Side-chain swaps in a minibinder against a DUF6378 domain-containing protein

The target is a DUF6378 domain-containing protein, represented by a sequence that may cover just one domain: MKREELLTKAAETVCGSREQAHGNPEGTFERIALAWSAYLDIELTTADVAVMMILFKTARLKGNPKHIDSWIDIAGYAACGAEVATSKERID

Its site is mostly helical, with a few loop residues, and is occupied by a 90-residue minibinder with this starting sequence: RRRRHSHLSRSERLDILLDYIFEFADRFGLSNDEIVELAVAAATGDDSPLSPRARRVDRAFAGNVLMSLLAGAVVFTGDLDEVARRIRNR

Predicted starting complex, target first:
Amino acid sequence: MKREELLTKAAETVCGSREQAHGNPEGTFERIALAWSAYLDIELTTADVAVMMILFKTARLKGNPKHIDSWIDIAGYAACGAEVATSKERID
Amino acid sequence: RRRRHSHLSRSERLDILLDYIFEFADRFGLSNDEIVELAVAAATGDDSPLSPRARRVDRAFAGNVLMSLLAGAVVFTGDLDEVARRIRNR
Repeated sequence: MKREELLTKAAETVCGSREQAHGNPEGTFERIALAWSAYLDIELTTADVAVMMILFKTARLKGNPKHIDSWIDIAGYAACGAEVATSKERID
Repeated sequence: RRRRHSHLSRSERLDILLDYIFEFADRFGLSNDEIVELAVAAATGDDSPLSPRARRVDRAFAGNVLMSLLAGAVVFTGDLDEVARRIRNR
């Protein structure tokens, strides 16, 4: 898969009107943050979750670097994580 | 407020995380053994033993919540065998 094609697939997954397909990324990160924060007894942000999800996908790729879905997911999580991390600083 | 006000033991906090895991696993109709298969895949990258239903969850974007919760459970406890035992006993 070429890098342009991969980025297009990642964008299709995390952008546009795909909310009704499988939920929105922000809600997903918030639910994970709640669950992990409860176990760790510390407060995790949604940006923390995005970084940690990327790290877990990296571990999957170590075992199978040809697993394209994991590469697509990393790109998508990076985009979602950056959006969540920078949204707090918007003054609009 | 850098920490939650929790007086729960580590085992009780793991129960809370497992409650979230089962909430999401129920949406996919997974058996406890299939949830354990997914925990192994999430933590080690070994997805060779996944049943067809578990493999569909592992590959679906909608399954990423469950996969992340499972990966976290194993990584944060440092004990895949304990997580698997707790899942099987539910």

The site combines nonpolar and aromatic target residues, including V14, I32, W36, Y39, M53, F56 and Y77, with charged ones such as R31, K57, R60, D69 and D73. In the starting design, binder helix 1 lies along the target from R31 to Y39, and helix 4 reaches from target V14 to F56. The structures and all effects on binding are a prediction model's estimates, presumably sensible but never measured. Each mutant carries one or two binder swaps and is built from, and compared with, the running best, initially the starting design.

S6H/L69Y comes out far behind in the prediction. Binder L69, in helix 4, rests against target I32, whereas loop residue S6 only grazes target D41. Tyrosine may be too bulky for the space that leucine fills, but the mutant cannot be placed reliably on the target, and the effects of the two swaps cannot be separated.

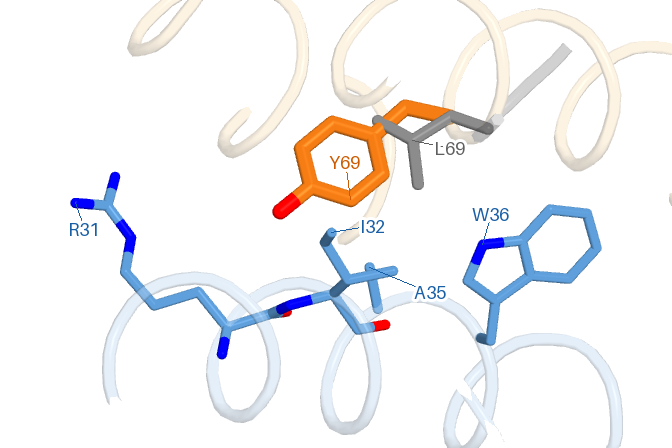
Binder swap L69Y beside target R31, I32, A35 and W36, with the old side chain in gray, the new one in orange and target residues in blue. The close-ups each come from a single predicted structure, whose polar contacts are dashed; the description keeps to bonds found in a majority of the models.

With R2M/L17R, computed binding goes down sharply. L17 in binder helix 1 lies against target A35 and Y39, while R2, in the N-terminal loop, has only marginal contact with target E43. No dependable arrangement emerges for the mutant. A charged arginine on that nonpolar patch is a plausible cause, although it is not tested alone.

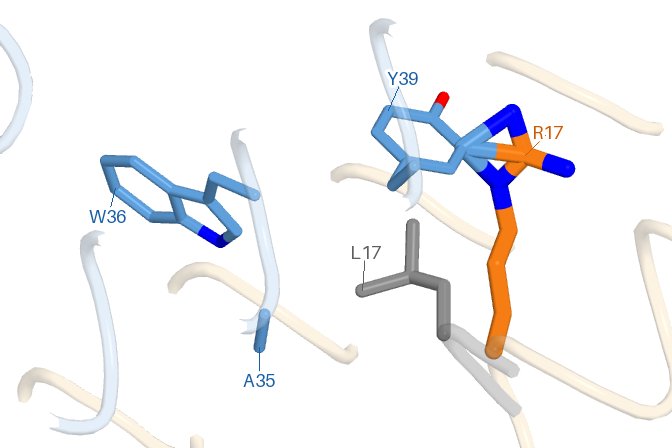
L17R with target A35, W36 and Y39.

A42S/T77L is predicted to be very harmful. Before the swaps, binder A42 in helix 2 brushes target R60, and T77 in helix 4 sits against target Y39. Serine adds a hydroxyl at one position, and leucine trades a hydroxyl for bulk at the other. The mutant's placement is uncertain, so the contacts do not show which change matters.

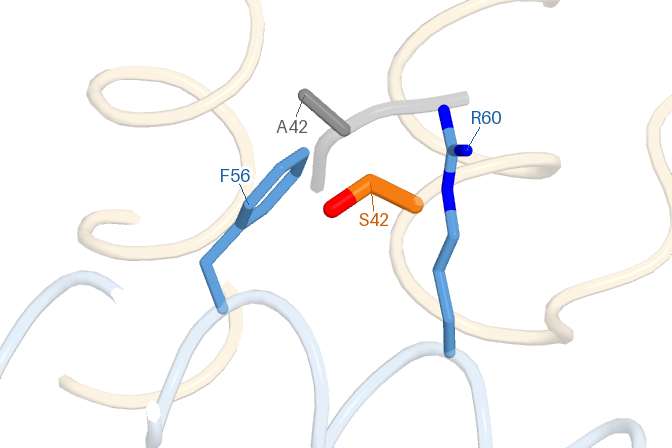
A42S near target F56 and R60.

The single swap N64Y comes out behind in the prediction. The asparagine, in binder helix 4, hydrogen bonds to target K57 and Y77 and leans on the Y77 ring. A much larger tyrosine probably cannot reproduce that geometry in this version of the helix, and the mutant has no well-defined position on the target.

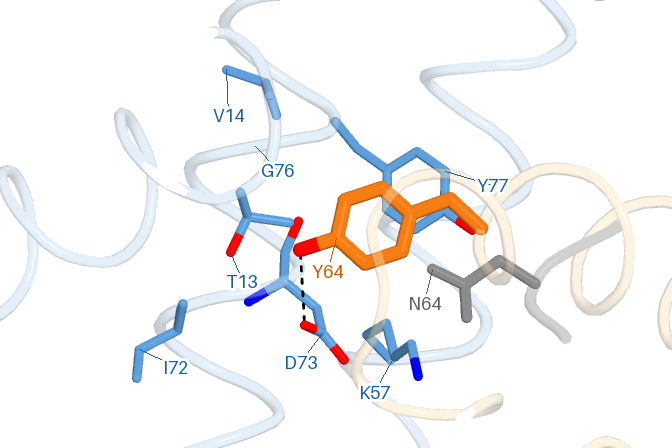
N64Y among target T13, V14, K57, D73 and Y77.

Computed binding also goes down with R1Y. The binder's first residue belongs to a loop and makes no persistent contact with the target, yet replacing its positive charge with an aromatic ring leaves the complex uncertain. The contacts do not explain this result.

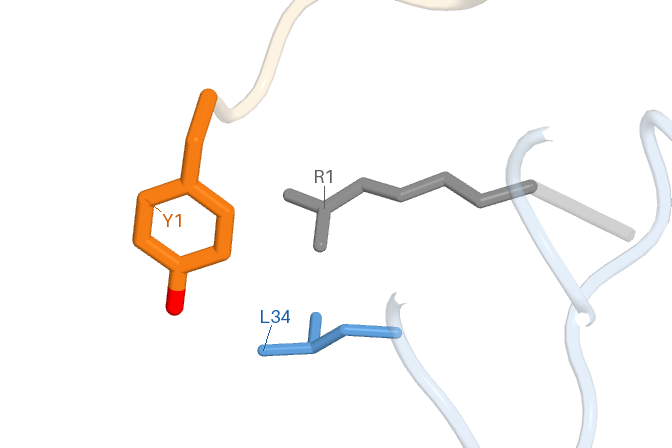
R1Y, with the mutant laid onto the earlier design's pose, and target L34.

N64H is predicted to be harmful. Histidine can donate and accept hydrogen bonds, as asparagine does, but its ring holds the polar atoms in different places. It may therefore miss the bonds from helix 4 to target K57 and Y77, though the modelled complex is too uncertain to confirm this.

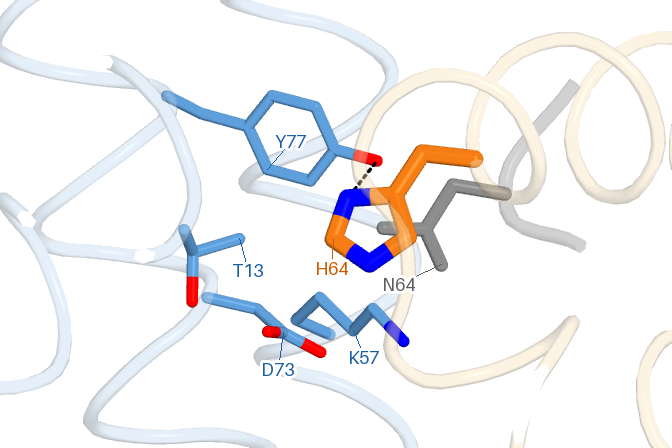
N64H with target T13, K57, D73 and Y77.

A62I/V75A falls behind in the prediction. Both positions lie in binder helix 4, where A62 meets target H22 and V75 meets target F56. Isoleucine could crowd the target loop around H22, while alanine could leave F56 less well covered. With no reliable structure for the mutant, either explanation remains possible.

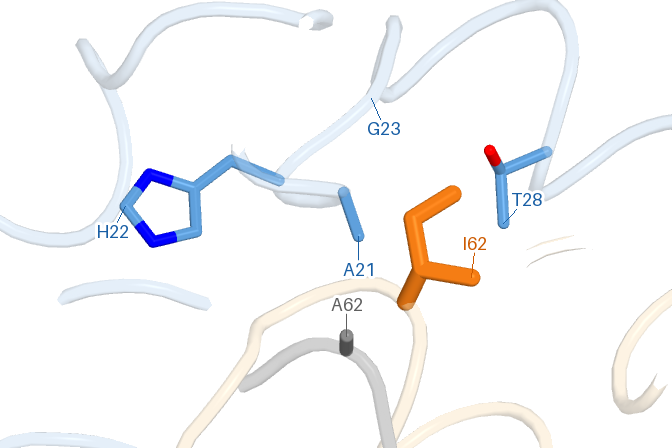
A62I beside target A21, H22, G23 and T28.

For R13E/N64H, computed binding goes down steeply. R13 in binder helix 1 lies along target Y39 and hydrogen bonds to its backbone, and N64 bonds to target K57 and Y77. The mutant's own contacts cannot be assigned. Because N64H alone costs less, the charge reversal at position 13 probably adds to the loss, perhaps because glutamate cannot stand in for arginine as a hydrogen bond donor.

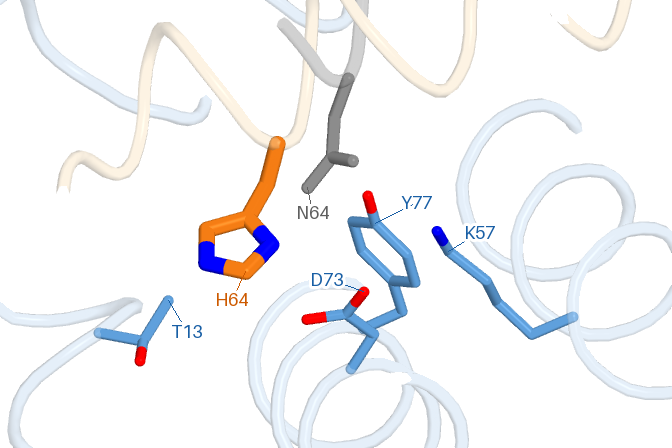
The N64H swap of R13E/N64H, with target T13, K57, D73 and Y77.

F61R comes out ahead in the prediction and becomes the running best. In binder helix 4, phenylalanine contacts target T13 and V14, whereas arginine keeps only T13. Elsewhere, binder R4 gains a contact with target D41, and binder V65 loses one with target T28. Arginine's long aliphatic stem can supply some nonpolar contact, but these changes do not clearly account for the gain.

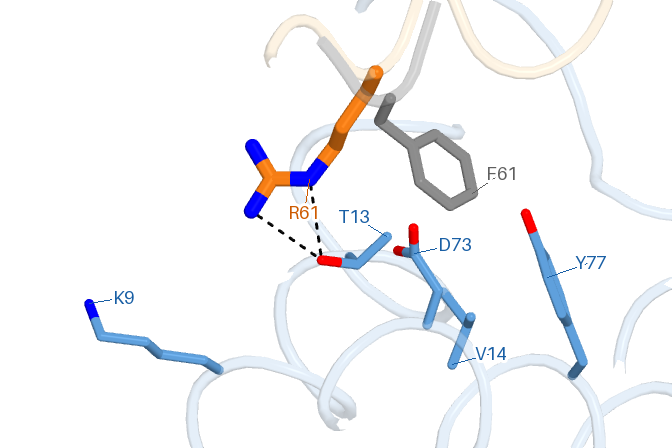
F61R with target K9, T13, V14, D73 and Y77.

L14H/G72P is predicted to be strongly harmful. Binder L14 in helix 1 touches target Y39, and G72 in helix 4 lies just within reach of target W36 and F56. Histidine makes the first position more polar, and proline may kink helix 4 where it crosses the aromatic surface. Either could explain why the mutant finds no clear seat on the target.

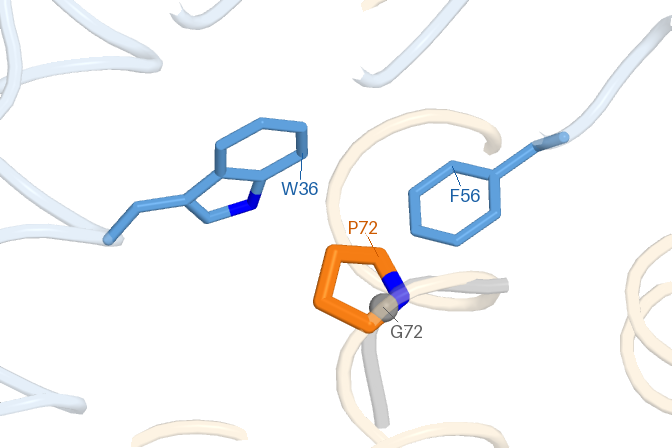
G72P next to target W36 and F56.

With D58L/R61F, computed binding goes down. The restored phenylalanine reaches target V14, P25, T28 and C80, where arginine meets only T13, and binder V65 regains target T28. In helix 3, however, binder D58 gives up its salt bridge with target R60, and leucine makes no lasting contact in return. Broader nonpolar contact is evidently not enough here, although the loss could come from either swap.

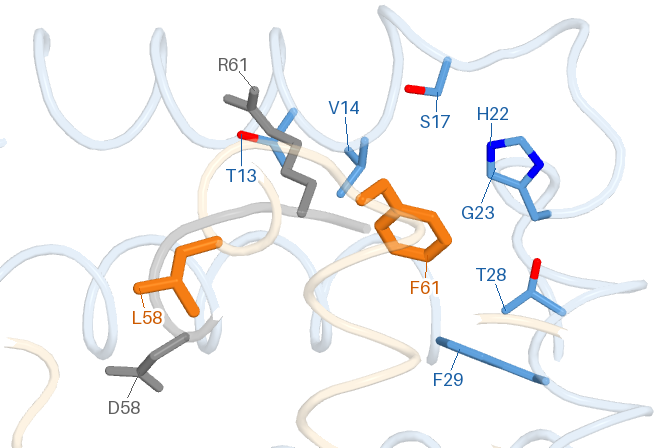
R61F and D58L, with target T13, V14, H22, T28 and F29.

N64Y/S68A comes out behind in the prediction. In the running best, binder N64 only skims target K57, D73 and Y77, while the tyrosine settles against T28, F29 and Y77. Also in helix 4, S68 contacts target W36 and M53; the alanine contacts I32 and M53 and bonds to W36 through its backbone. The binder gains backbone hydrogen bonds to target R60 and H67, but its D58 loses the salt bridge with R60, and its D47 approaches the similarly charged target D69. These electrostatic costs may outweigh the added contacts.

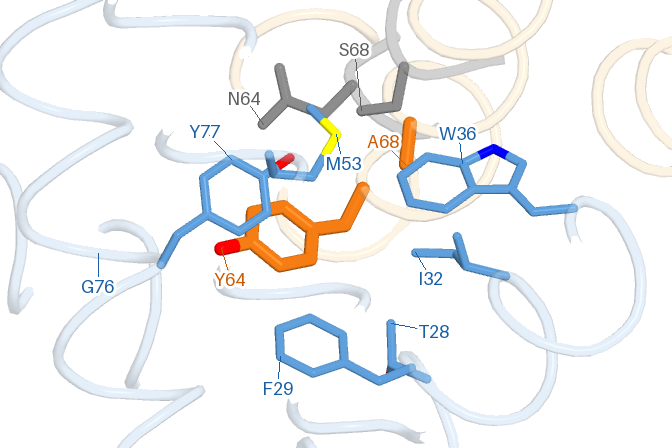
S68A and N64Y among target T28, F29, I32, W36, M53 and Y77.

F24D/N64Y is predicted to be helpful, and both swaps join F61R in the running best. In binder helix 1, a phenylalanine lying against target R31 becomes an aspartate that forms a salt bridge with it. Binder Y64 replaces the asparagine's weak contacts with closer ones to target T13 and Y77. The binder also adds backbone hydrogen bonds to target D41 and R60, while its D58 parts from R60 and its S68 from target W36. Since both earlier mutants with N64Y fall behind, the new charge pair is an attractive explanation, but F24D is never tested alone.

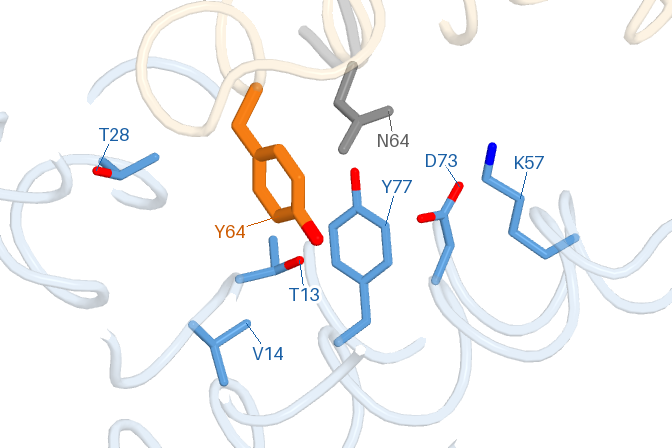
The N64Y swap of F24D/N64Y, with target T13, V14, T28, K57, D73 and Y77.

With R61F/V65P, computed binding goes up markedly, and this mutant becomes the running best, retaining D24 and Y64. Binder R61 gives up a hydrogen bond to the backbone of target V14, and the phenylalanine spreads across T13, V14, P25 and T28. Binder V65 contacts target T28, R31 and I32, whereas proline keeps only T28. Proline is often better tolerated near the beginning of a helix, and here it may help orient F61 and Y64, though the credit belongs to the pair of swaps. The gain comes despite new like-charge approaches, of binder D58 to target D69 and binder R59 to target K57.

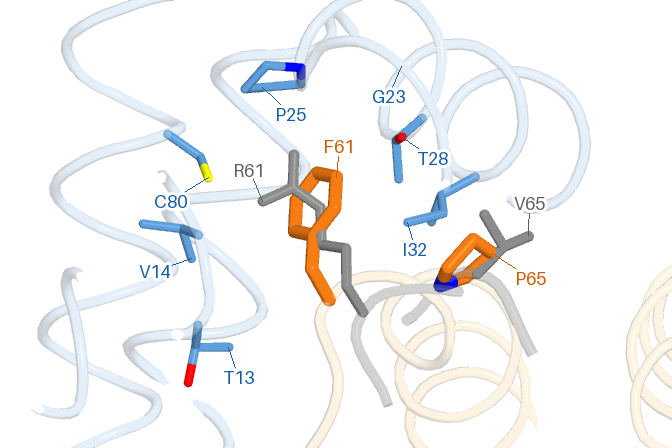
R61F and V65P with target T13, V14, P25, T28, I32 and C80.

Y20L/F61Y comes out far behind in the prediction. Y20 in binder helix 1 covers target R31 and A35 and makes a backbone hydrogen bond to R31; leucine retains only A35. The salt bridge from binder E23 to target R31 also disappears. At position 61, tyrosine keeps target T13 and V14 but loses P25 and T28, perhaps because its hydroxyl displaces the ring. Both helices lose contacts, so neither swap can take the blame alone.

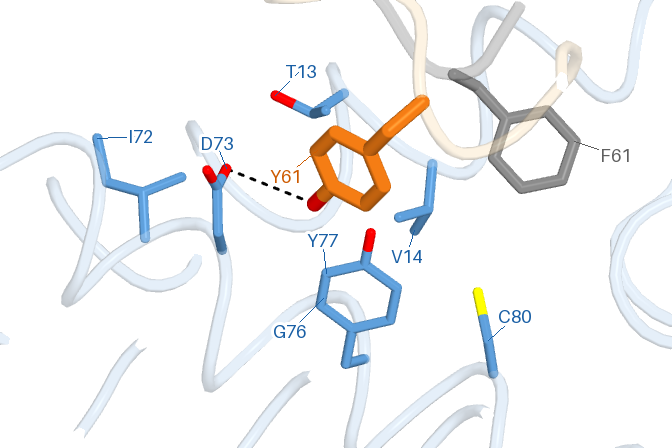
F61Y beside target T13, V14, D73, Y77 and C80.

Y64L is predicted to be harmful. In the running best, this helix 4 tyrosine touches target V14, F29 and Y77, and the shorter leucine reaches only the last two. Binder H5 gains a backbone hydrogen bond to target D41, and binder R59 moves clear of target K57, but these changes do not compensate. With F61 and P65 in place, the position appears to benefit from the reach of an aromatic ring.

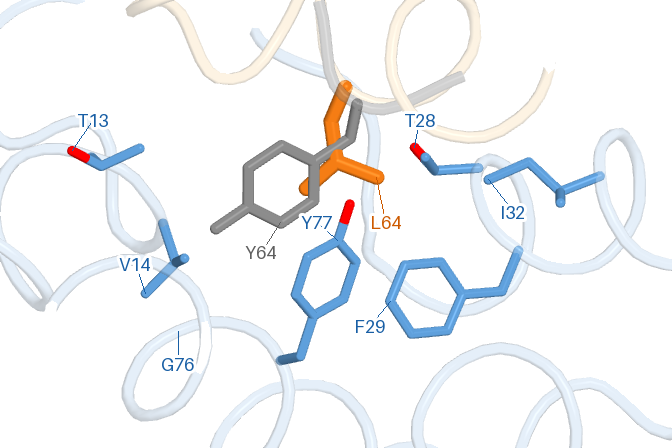
Y64L with target V14, T28, F29, I32 and Y77.

For S6N/R59Y, computed binding goes down by a wide margin. R59 in binder helix 3 forms salt bridges with target D69 and D73; tyrosine stays against D69 but cannot pair with either charge. In the N-terminal loop, asparagine loses the faint contact of S6 with target D41. Binder F61 also loses target T28, while binder D47 and D58 draw away from target D69. The missing salt bridges are the likeliest cause, although R59Y is not isolated.

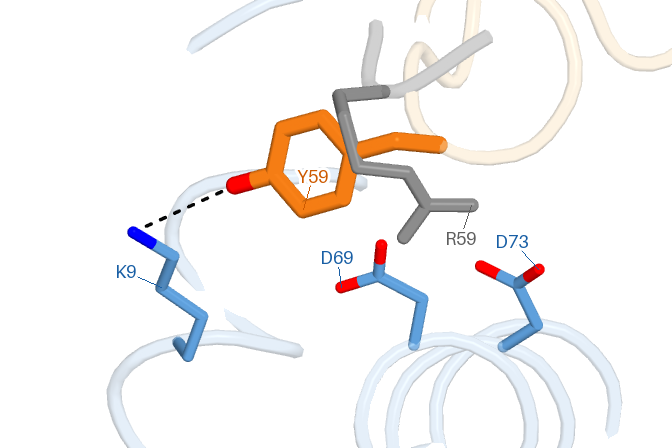
R59Y near target K9, D69 and D73.

The best design overall is the R61F/V65P mutant, which comes out far ahead of the start in the prediction and has a confidently modelled interface. Because position 61 returns to phenylalanine, it differs from the start only by F24D/N64Y/V65P. Its sequence is: RRRRHSHLSRSERLDILLDYIFEDADRFGLSNDEIVELAVAAATGDDSPLSPRARRVDRAFAGYPLMSLLAGAVVFTGDLDEVARRIRNR

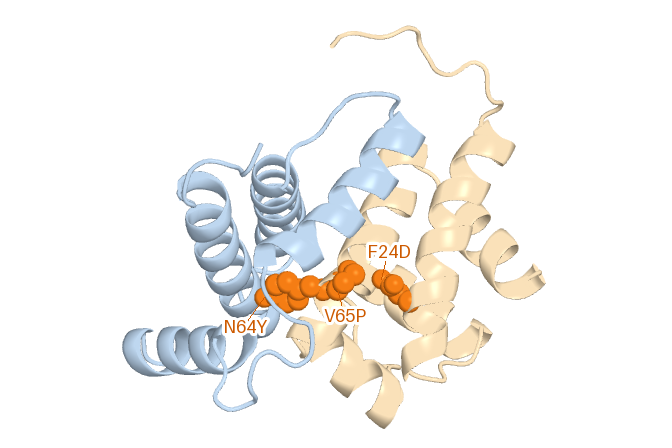
The whole final complex, with the target in pale blue, the binder in pale orange and the side chains that differ from the start as orange spheres.

The predictions favor a binder whose helix 4 carries a broad, largely nonpolar interface. Phenylalanine at 61 covers target T13, V14, P25 and T28, tyrosine at 64 covers V14, F29 and Y77, and proline at 65 sits against T28. These are best treated as a set, since both aromatic residues fare differently in other backgrounds. Small binder residues fill the spaces along the helix, with A62 at target H22, S68 hydrogen bonded to target Y77 and A71 at target M53. Farther along, binder V75, F76 and T77 cover the patch formed by target W36, Y39, L40, M52 and F56.

On helix 1, the predictions favor the long stem of R13 and the nonpolar L17 against target Y39, and an aromatic Y20 over target R31 and A35. Complementary charges complete the interface, with acidic binder residues at 23 and 24 for target R31 and an arginine at 59 for target D69 and D73. The changes to avoid, inferred mostly from paired swaps, are a charge at 17, an acid at 13, extra bulk at 62 or 69, a proline at 72, a hydroxyl on the ring at 61, leucine in place of the rings at 20 and 64, and loss of the positive charge at 59.